User: The target is the molybdopterin synthase sulfur carrier subunit from Cerasicoccus: MKSVTMLYFAQLSAQAGCAEERWETDVSSLQELFAELKQQHTWTLSLNKVRFARNDAFCAADESFDDGDVLAIMPPMSGG
The starting design is an antibody Fv: VH: QVQLLESGAVLARPGTSVKISCKASGFLYKHFYIHWVKQRPGQGLEWIGGNDSATNKVMYDPKFQGRVTITADTSTSTVFMELSSLRSEDTAVYYCARVILGIFMYWGQGTLVTVSS VL: DIQMTQSPSSLSASVGDRVTITCKASQDISNALSWYQQKPEKAPKSLIYYADILEDGVPSRFSGSGSGTDYTLTISSLQPEDFATYYCLQTFTYPPTFGGGTKVEIK

This is the structural model for those sequences.
Amino acid sequence: MKSVTMLYFAQLSAQAGCAEERWETDVSSLQELFAELKQQHTWTLSLNKVRFARNDAFCAADESFDDGDVLAIMPPMSGG
Amino acid sequence: QVQLLESGAVLARPGTSVKISCKASGFLYKHFYIHWVKQRPGQGLEWIGGNDSATNKVMYDPKFQGRVTITADTSTSTVFMELSSLRSEDTAVYYCARVILGIFMYWGQGTLVTVSS
Amino acid sequence: DIQMTQSPSSLSASVGDRVTITCKASQDISNALSWYQQKPEKAPKSLIYYADILEDGVPSRFSGSGSGTDYTLTISSLQPEDFATYYCLQTFTYPPTFGGGTKVEIK
């Protein structure tokens, strides 16, 4: 069981009803975590449209994360 | 409710120092990056300094290097900016802002510092 | 340091007009550009980040575009509440640098 701090931006924040929340999970990758959050918050964006950041640095969706991490999910950006 | 609350307005004499506080509340993440921005009356925004997330060191604009010190008290979720050797051009509103992934997401209400003889 | 040249410095427009504000960076900033709105005696407010992502709660008449060195904020149909000063900010390299600002006045 990991406990992380989630940060949401733009439409993801609006749909979740919060910009930040604590989230407890047993999954190991960011993409699995996104699936849990998408179900809970009924997000419409698919995995391939979002960007992830771990501890203030952008990262890949197949990365793992640790207990106590601060994780961010952003909607699509142009360029990059 | 996420807030950055700055300390009250200051009237200071030239050559003295001022220390402004920025207290964060409602944030779940205890490690947050606060940056400071200066705005002289009728003028634009000017970055002063802030904690760099990549290095975890405080970075300063060279214009302020040597006169400004940014410190934090994590037990009270408060960041401080101290500006020394005050002069008339230091009369300004000083904003703190929480920076996430380079985005100045949340701003304090601003602290007016007035430097007069 | 990266210079941000923002233009125009001020403009007047009528309600319903399309307004365009530009920022030019002295070097490629890879879309690390955000836009802020500031009303008199208020703190700045985030509008757009990473060139074109609209902050939650910002009206859809606001949009951002651009890449490389050239970036644009557009208000598609100006409203009375859009009277404000607008700033761009690059955060690609230290020090972060603001554009000079654009004061938008409603005729």
């Amino acid at each position: 069981m990991k406990s992380v701090t989630m940060l949401y931006f733009a439409q993801l924040s609006a749909q979740a009803g919060c910009a930040e929340e604590r989230w407890e999970t047993d999954v190991s990758s960011l993409q699995e975590l996104f699936a849990e959050l998408k179900q809970q918050h009924t997000w419409t964006l698919s995995l391939n449209k979002v960007r992830f950041a771990r501890n203030d640095a952008f990262c890949a969706a197949d990365e793992s994360f640790d207990d106590g991490d601060v994780l961010a999910i952003m909607p699509p950006m142009s360029g990059g | 409710q996420v807030q950055l609350l700055e300390s009250g307005a200051v009237l200071a004499r030239p050559g003295t120092s001022v220390k402004i506080s920025c207290k964060a509340s409602g944030f779940l993440y205890k490690h947050f990056y606060i940056h400071w921005v200066k705005q002289r009356p009728g003028q634009g925004l000017e970055w002063i300094g802030g904690n760099d997330s990549a290095t975890n060191k405080v970075m300063y604009d060279p214009k302020f290097q040597g006169r400004v010190t940014i410190t934090a008290d994590t037990s009270t979720s408060t960041v401080f900016m101290e500006l020394s050797s005050l002069r008339s051009e230091d009369t300004a509103v000083y904003y703190c802002a929480r920076v996430i992934l380079g985005i100045f997401m949340y701003w304090g209400q601003g602290t007016l510092v007035t430097v007069s003889s | 340091d990266i210079q941000m040249t923002q233009s125009p410095s001020s403009l007047s427009a009528s309600v319903g007009d399309r307004v365009t504000i530009t920022c030019k960076a002295s070097q490629d900033i890879s879309n690390a550009l955000s836009w802020y709105q500031q009303k008199p005696e208020k703190a700045p407010k985030s509008l757009i980040y990473y060139a074109d992502i609209l902050e939650d709660g910002v009206p859809s008449r606001f949009s951002g575009s651009g890449s490389g060195t050239d970036y644009t904020l557009t208000i598609s149909s100006l409203q009375p509440e859009d009277f404000a000063t607008y700033y761009c900010l690059q955060t690609f390299t230290y020090p972060p640098t603001f554009g000079g600002g654009t004061k938008v006045e409603i005729k």
How does it sit?

Reply: Every structure and binding outcome here is computed, and none is measured. H: and L: mark the antibody's heavy and light chains, each numbered sequentially; unprefixed residues are the target's.

CDR-H3 and L:Y49 gather around F9, on a target strand. CDR-H1 and H:R98 meet the strand carrying E20, CDR-H2 reaches the loop residue D56, and CDR-L1 and CDR-L2 lie along the stretch from M74 to S78.

User: The first step is H:Y33->F, in CDR-H1, where the tyrosine rests against D56. Is the variant predicted to bind more strongly?

Reply: No, it appears comparable, so the starting design remains the template for further replacements. Without the hydroxyl, the ring makes no lasting target contact, suggesting that the touch on D56 adds little.

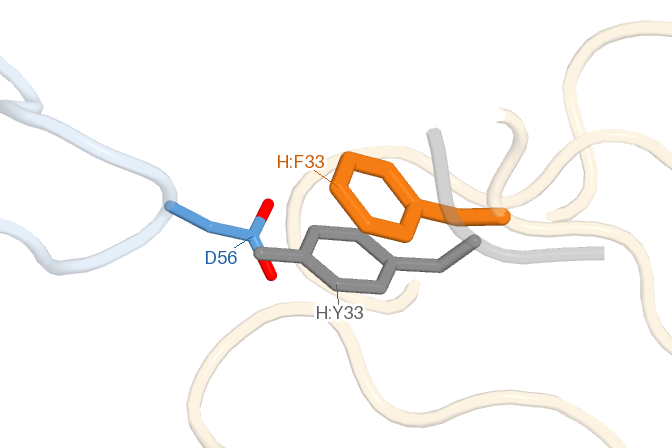
H:Y33->F beside D56, with the old side chain gray, the new one orange and the target blue. The close-ups each come from a single predicted structure, whose polar contacts are dashed; some don't hold up in repeat predictions, and the text doesn't count them.

User: L:N31, in CDR-L1, hydrogen-bonds to the S78 backbone. Good or bad for predicted binding: L:N31->I?

Reply: Good, and it becomes the template. Isoleucine trades that bond for contact with M77, while L:I53 gains P75. Covering a greasy methionine is probably worth more than a hydrogen bond that water can also supply.

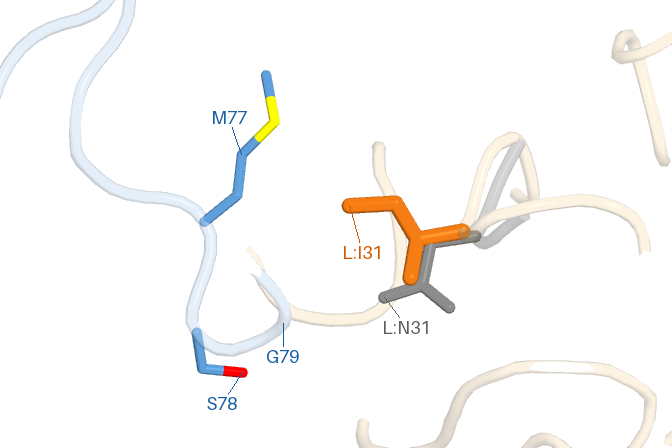
L:N31->I with M77, S78 and G79.

User: H:L101, in CDR-H3, nestles among F9, A53, D56 and F58 and makes a backbone hydrogen bond with D56. Does H:L101->T retain, exceed or fall short of the template's predicted binding?

Reply: It falls far short, and the complex cannot be modelled reliably. Threonine is shorter and more polar, so it likely leaves this largely hydrophobic pocket underfilled.

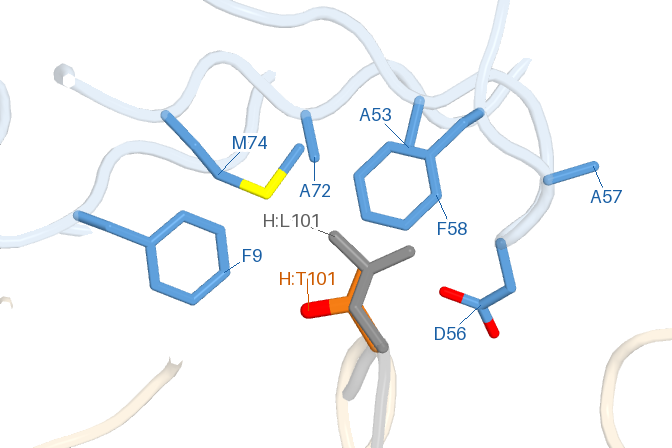
H:L101->T among F9, A53, D56, F58 and their neighbours.

User: The framework residue L:Y49 lies against F9 and M74 and hydrogen-bonds to the A10 backbone. Is L:Y49->K predicted to bind more strongly?

Reply: No, it appears to bind far more weakly, with no trustworthy placement on the target. Tyrosine offers a broad ring and a hydroxyl together; lysine presumably loses that fit and brings a charge into nonpolar surroundings.

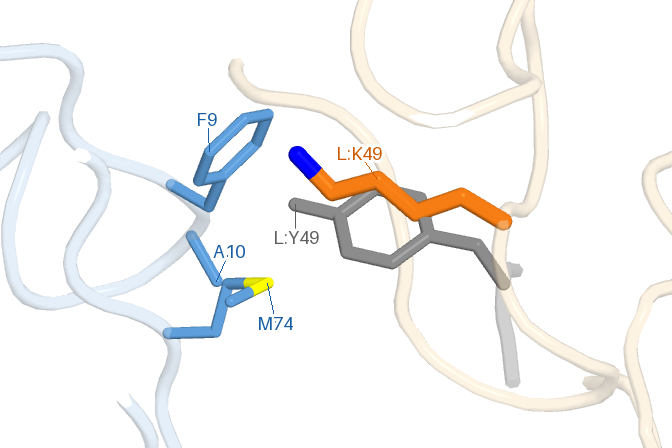
L:Y49->K with F9, A10 and M74.

User: H:L28, in CDR-H1, touches T5, E20 and E21, with a backbone hydrogen bond to E20. H:A54 in CDR-H2 and L:A32 in CDR-L1 have no consistent target contact. Good or bad in the prediction: H:L28->V + H:A54->Q + L:A32->V?

Reply: Good, and all three enter the template. H:V28 keeps the E20 and E21 contacts but leaves T5, H:Q54 hydrogen-bonds to the backbone of N55 and D56, and L:V32 stays off the target. Glutamine's long reach and amide offer a plausible explanation, but no replacement can be credited alone.

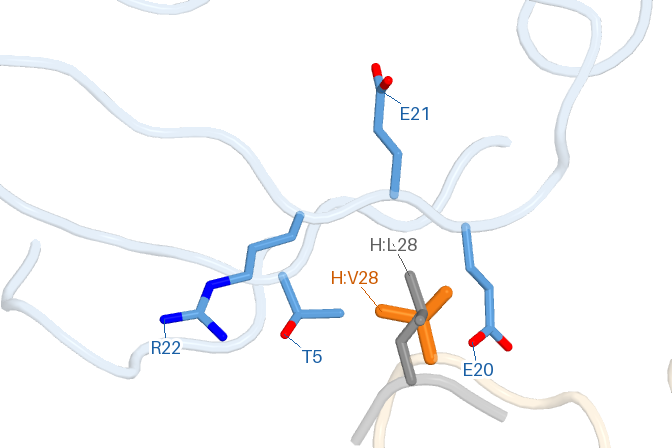
H:L28->V with T5, E20, E21 and R22.

User: H:M105, in CDR-H3, leans on F9. Does H:M105->L keep, beat or trail the template's predicted binding?

Reply: It keeps it, and the template is unchanged. Leucine also meets F9, while H:Y29 and H:I100 pick up L7 and L:D52 bonds to the S78 backbone. Either hydrophobic side chain seems adequate here.

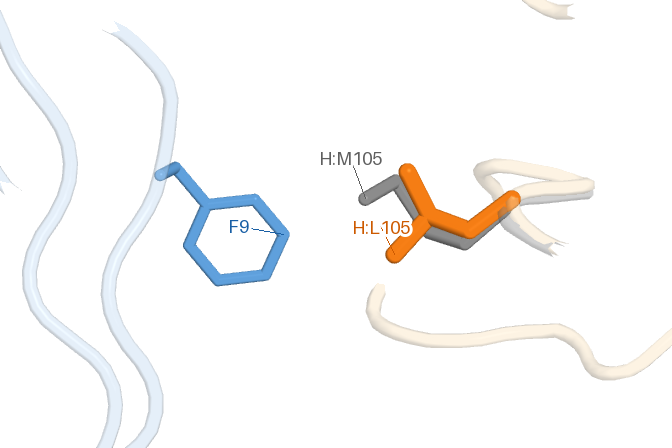
H:M105->L beside F9.

User: In this template, H:L101 touches M74 as well as F9, A53, D56 and F58. Is H:L101->K predicted to bind more strongly?

Reply: No, far more weakly, and its position on the target is uncertain. Lysine has length, but burying its charge is probably costly even with D56 nearby. Together with threonine, it suggests that this pocket needs nonpolar bulk.

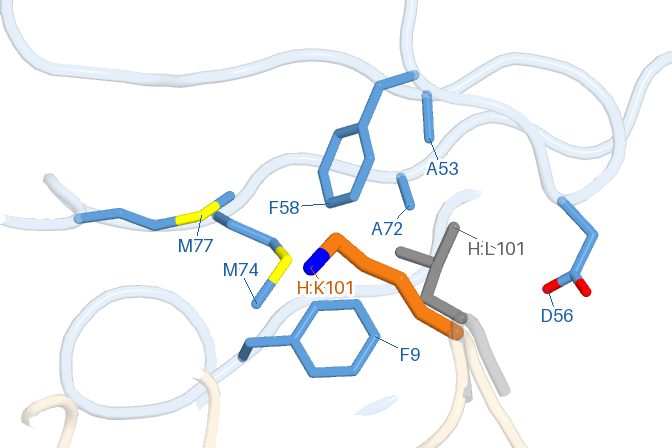
H:L101->K laid onto the earlier design's pose, with F9, A53, D56, F58 and M74 among the residues drawn.

User: H:V28 holds E20 and E21, H:Q54 bonds to the N55 and D56 backbone, and L:I31 touches M77. Good or bad for modelled binding: H:V28->L + H:Q54->A + L:I31->N?

Reply: Bad, so the template stays. Leucine preserves the E20 and E21 contacts, but neither alanine nor asparagine engages the target. H:L101 and L:Y49 also lose M74, though L:I53 gains it. With L:V32 still present, the decline suggests that the reverted residues matter as a group.

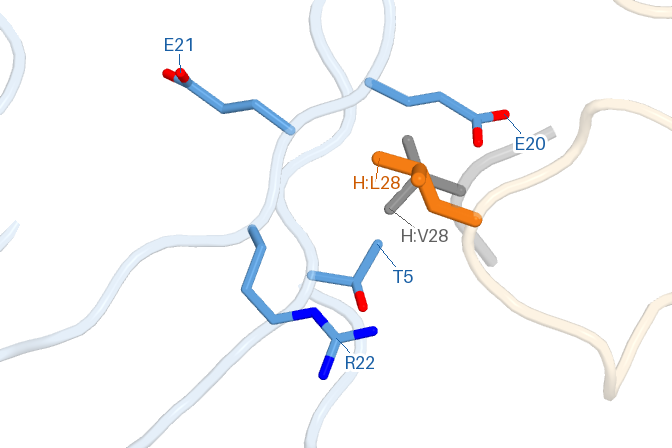
H:V28->L with T5, E20, E21 and R22.

User: L:I53, in CDR-L2, sits against M77. Does L:I53->K match, exceed or fall short of the template's expected binding?

Reply: It falls far short. Lysine still reaches M77, but H:L101 loses M74, and H:V28 stops nestling against E20 and E21 as H:F27 meets E20. A charge beside this methionine- and proline-rich stretch may unsettle the wider fit.

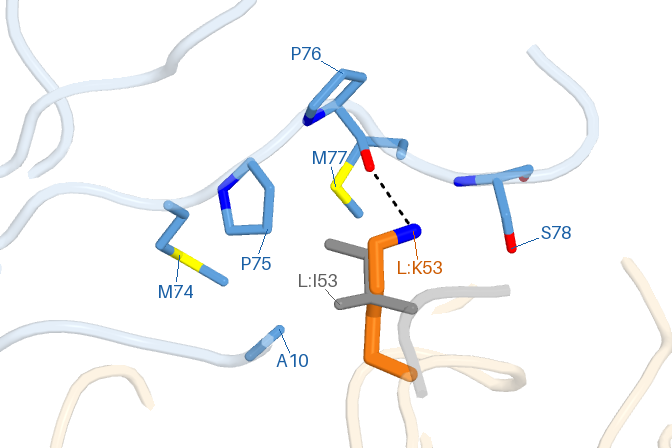
L:I53->K with A10 and the stretch from M74 to S78.

User: H:F27, in CDR-H1, only grazes E20. Is H:F27->L predicted to bind more strongly?

Reply: No, it appears comparable and is not kept. Leucine grazes E20 too; elsewhere, L:D52 bonds to the S78 backbone and H:Y33 leaves D56. The aromatic ring seems dispensable at this edge.

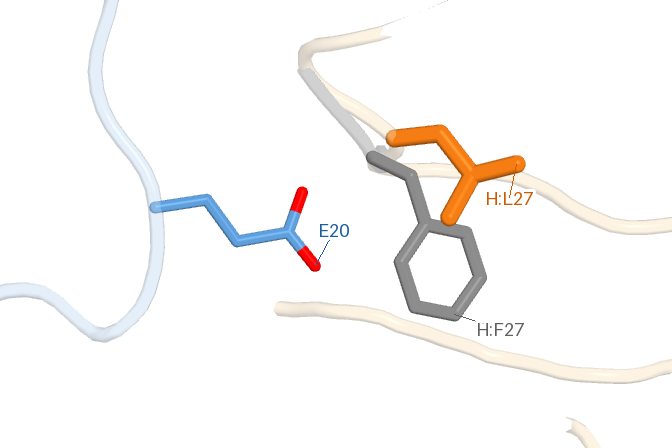
H:F27->L near E20.

User: H:Y29, in CDR-H1, touches V70 and makes a backbone hydrogen bond with E20. Good or bad for predicted binding: H:Y29->A?

Reply: Good, and this is the new template. Alanine gives up V70 but keeps the E20 bond, and L:D52 gains a bond to the S78 backbone. A small side chain may let the loop settle more comfortably against the strand, though the contacts alone do not establish why.

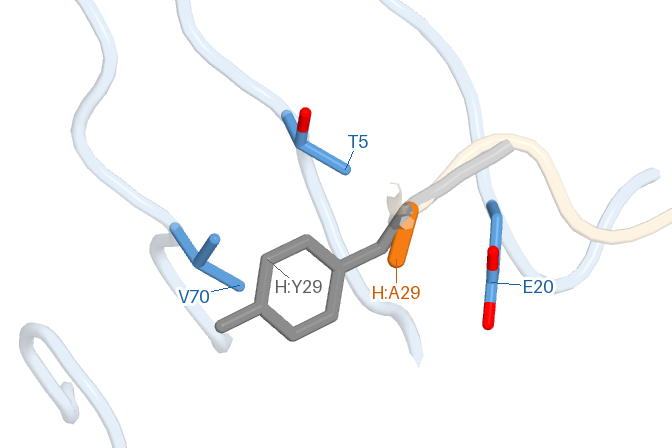
H:Y29->A with T5, E20 and V70.

User: H:Q54 bonds to the N55 and D56 backbone, H:Y106 in CDR-H3 brushes A19 and E20, and L:I31 meets M77. Does H:Q54->T + H:Y106->M + L:I31->M retain, exceed or fall short of the template's predicted binding?

Reply: It falls short. H:T54 and H:M106 make no stable target contact, although L:M31 reaches M77 and G79, and contacts with T5, L7 and S78 appear elsewhere. Threonine may be too short to replace glutamine's bonds, but the three effects cannot be separated.

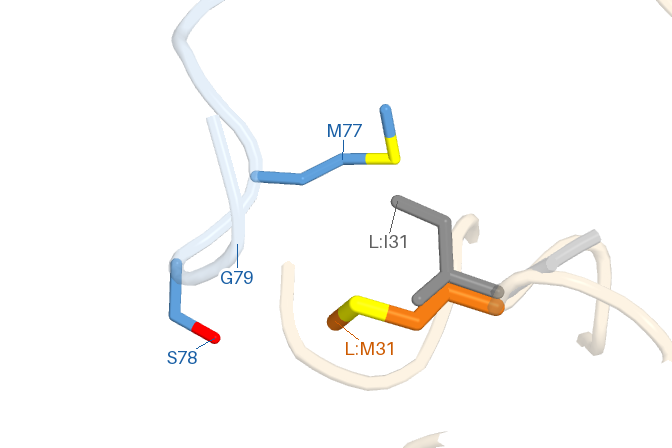
L:I31->M with M77, S78 and G79.

User: L:D56, in CDR-L2, touches A10 and the helical A14. Is L:D56->W predicted to bind more strongly?

Reply: No, it appears comparable, leaving the template as it is. Tryptophan spreads over S13, A14, G17 and C18 but leaves A10, and L:D52 adds a bond to S78. Broader coverage of this probably exposed rim seems to bring no net benefit.

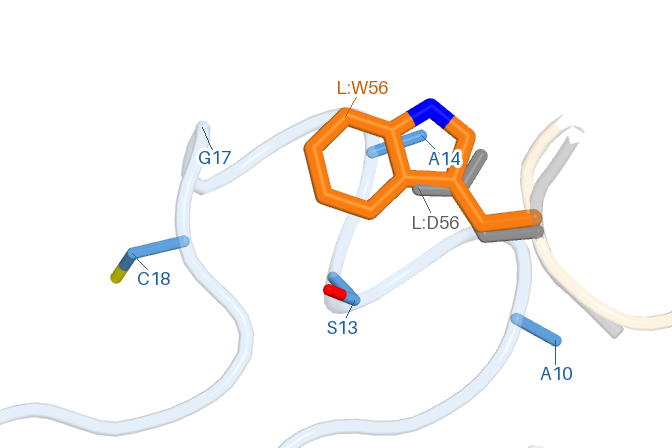
L:D56->W with A10, S13, A14, G17 and C18.

User: H:S53 in CDR-H2 hydrogen-bonds to D56, H:R98 in CDR-H3 forms a salt bridge with E20, and L:D52 in CDR-L2 bonds to the S78 backbone. Good or bad in the prediction: H:S53->T + H:R98->F + L:D52->N?

Reply: Very bad. H:T53 still bonds to D56 and L:N52 bonds to S78, but H:F98 merely skims L7. H:V28 lets go of E20 and E21 and bonds to T5 instead. Losing the salt bridge is the likeliest cause, since phenylalanine cannot pair with a carboxylate, but that replacement is not isolated.

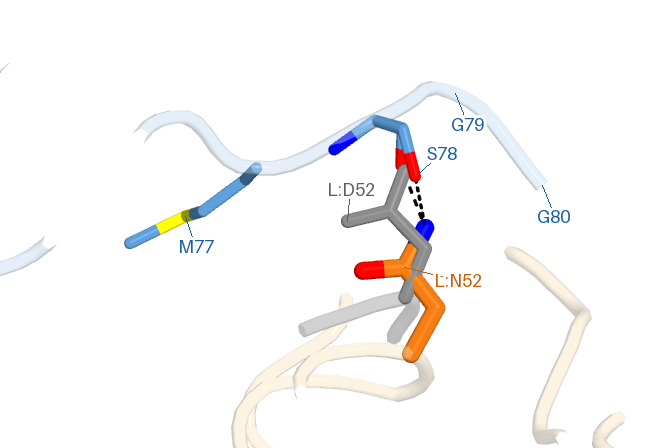
L:D52->N with M77, S78, G79 and G80.

User: H:I100, in CDR-H3, presses on F9. Does H:I100->R preserve, surpass or fall below the template's predicted binding?

Reply: It falls far below. Arginine leaves F9 for L7, V70 and a salt bridge with D56, while H:Q54 loses N55 and L:I53 loses P76. The new charge pair apparently cannot repay the lost hydrophobic fit and disturbed contacts.

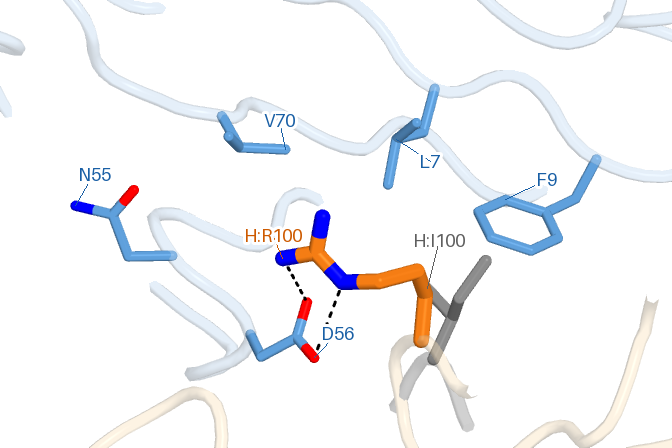
H:I100->R with L7, F9, N55, D56 and V70.

User: H:A29 makes its backbone hydrogen bond with E20. Is H:A29->M predicted to bind more strongly?

Reply: No, it appears to bind more weakly. The bond disappears and methionine finds no steady partner. H:V28 loses its side-on contact with E20 and E21 and H:Q54 loses N55, while H:H31 meets V70. Alanine comes out ahead of both tyrosine and methionine, consistent with limited room here.

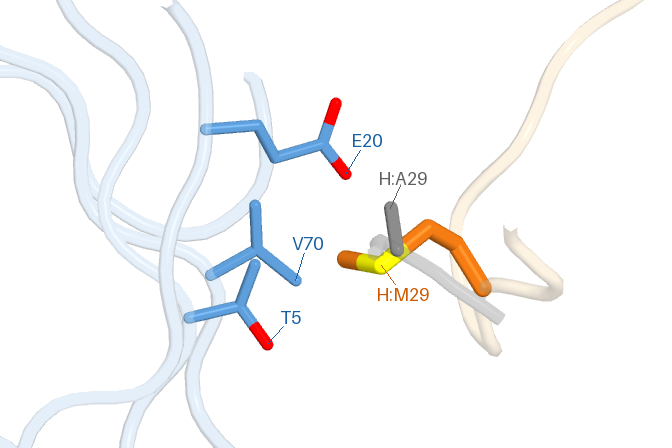
H:A29->M with T5, E20 and V70.

User: L:L54, in CDR-L2, has only glancing contact with A10. Good or bad for predicted binding: L:L54->A?

Reply: Neither, so the template stands. Alanine is just as marginal to A10, suggesting that this side chain contributes little to the interface.

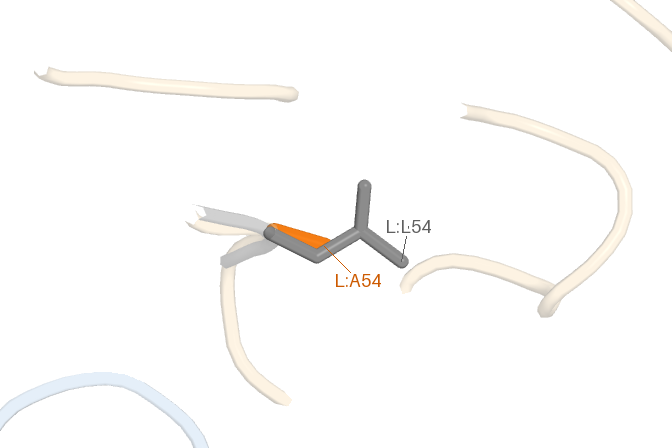
L:L54->A, with no target residue close enough to be drawn.

User: Which design is best overall?

Reply: The template carrying H:L28->V + H:Y29->A + H:A54->Q + L:N31->I + L:A32->V, which is predicted to bind far better than the start, with a confidently modelled interface.
Its sequences are: VH: QVQLLESGAVLARPGTSVKISCKASGFVAKHFYIHWVKQRPGQGLEWIGGNDSQTNKVMYDPKFQGRVTITADTSTSTVFMELSSLRSEDTAVYYCARVILGIFMYWGQGTLVTVSS VL: DIQMTQSPSSLSASVGDRVTITCKASQDISIVLSWYQQKPEKAPKSLIYYADILEDGVPSRFSGSGSGTDYTLTISSLQPEDFATYYCLQTFTYPPTFGGGTKVEIK

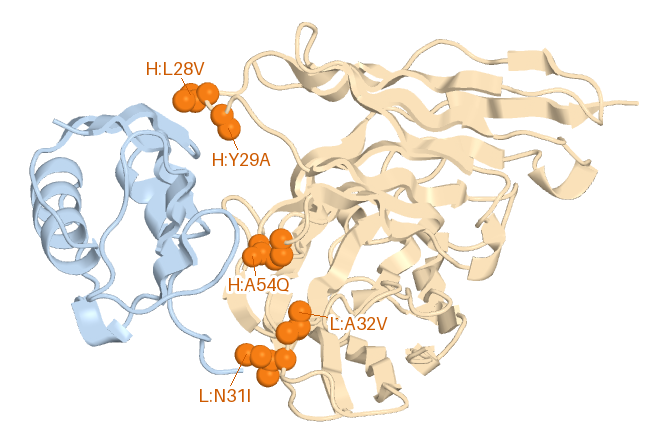
The whole final complex, with the target pale blue, the binder pale orange and side chains that differ from the start as orange spheres.

User: What does this target want from a binder?

Reply: The predictions favor a hydrophobic core over F9, F58 and M74: leucine at H:101, isoleucine at H:100 and tyrosine at L:49, with methionine or leucine at H:105. Along M74 to M77, they favor nonpolar side chains such as L:I53 and L:I31.

Around that core, they favor a small residue at H:29, where the CDR-H1 backbone bonds to E20. The H:R98 salt bridge and the reach of H:Q54 to the N55 and D56 backbone also look worth keeping, though that evidence comes from combined replacements. H:27, H:33, L:54 and L:56 tolerate the changes tried.

The predictions argue against positive charge at H:100, H:101, L:49 or L:53, a short polar residue at H:101, and bulk at H:29, even when a replacement offers new contacts elsewhere.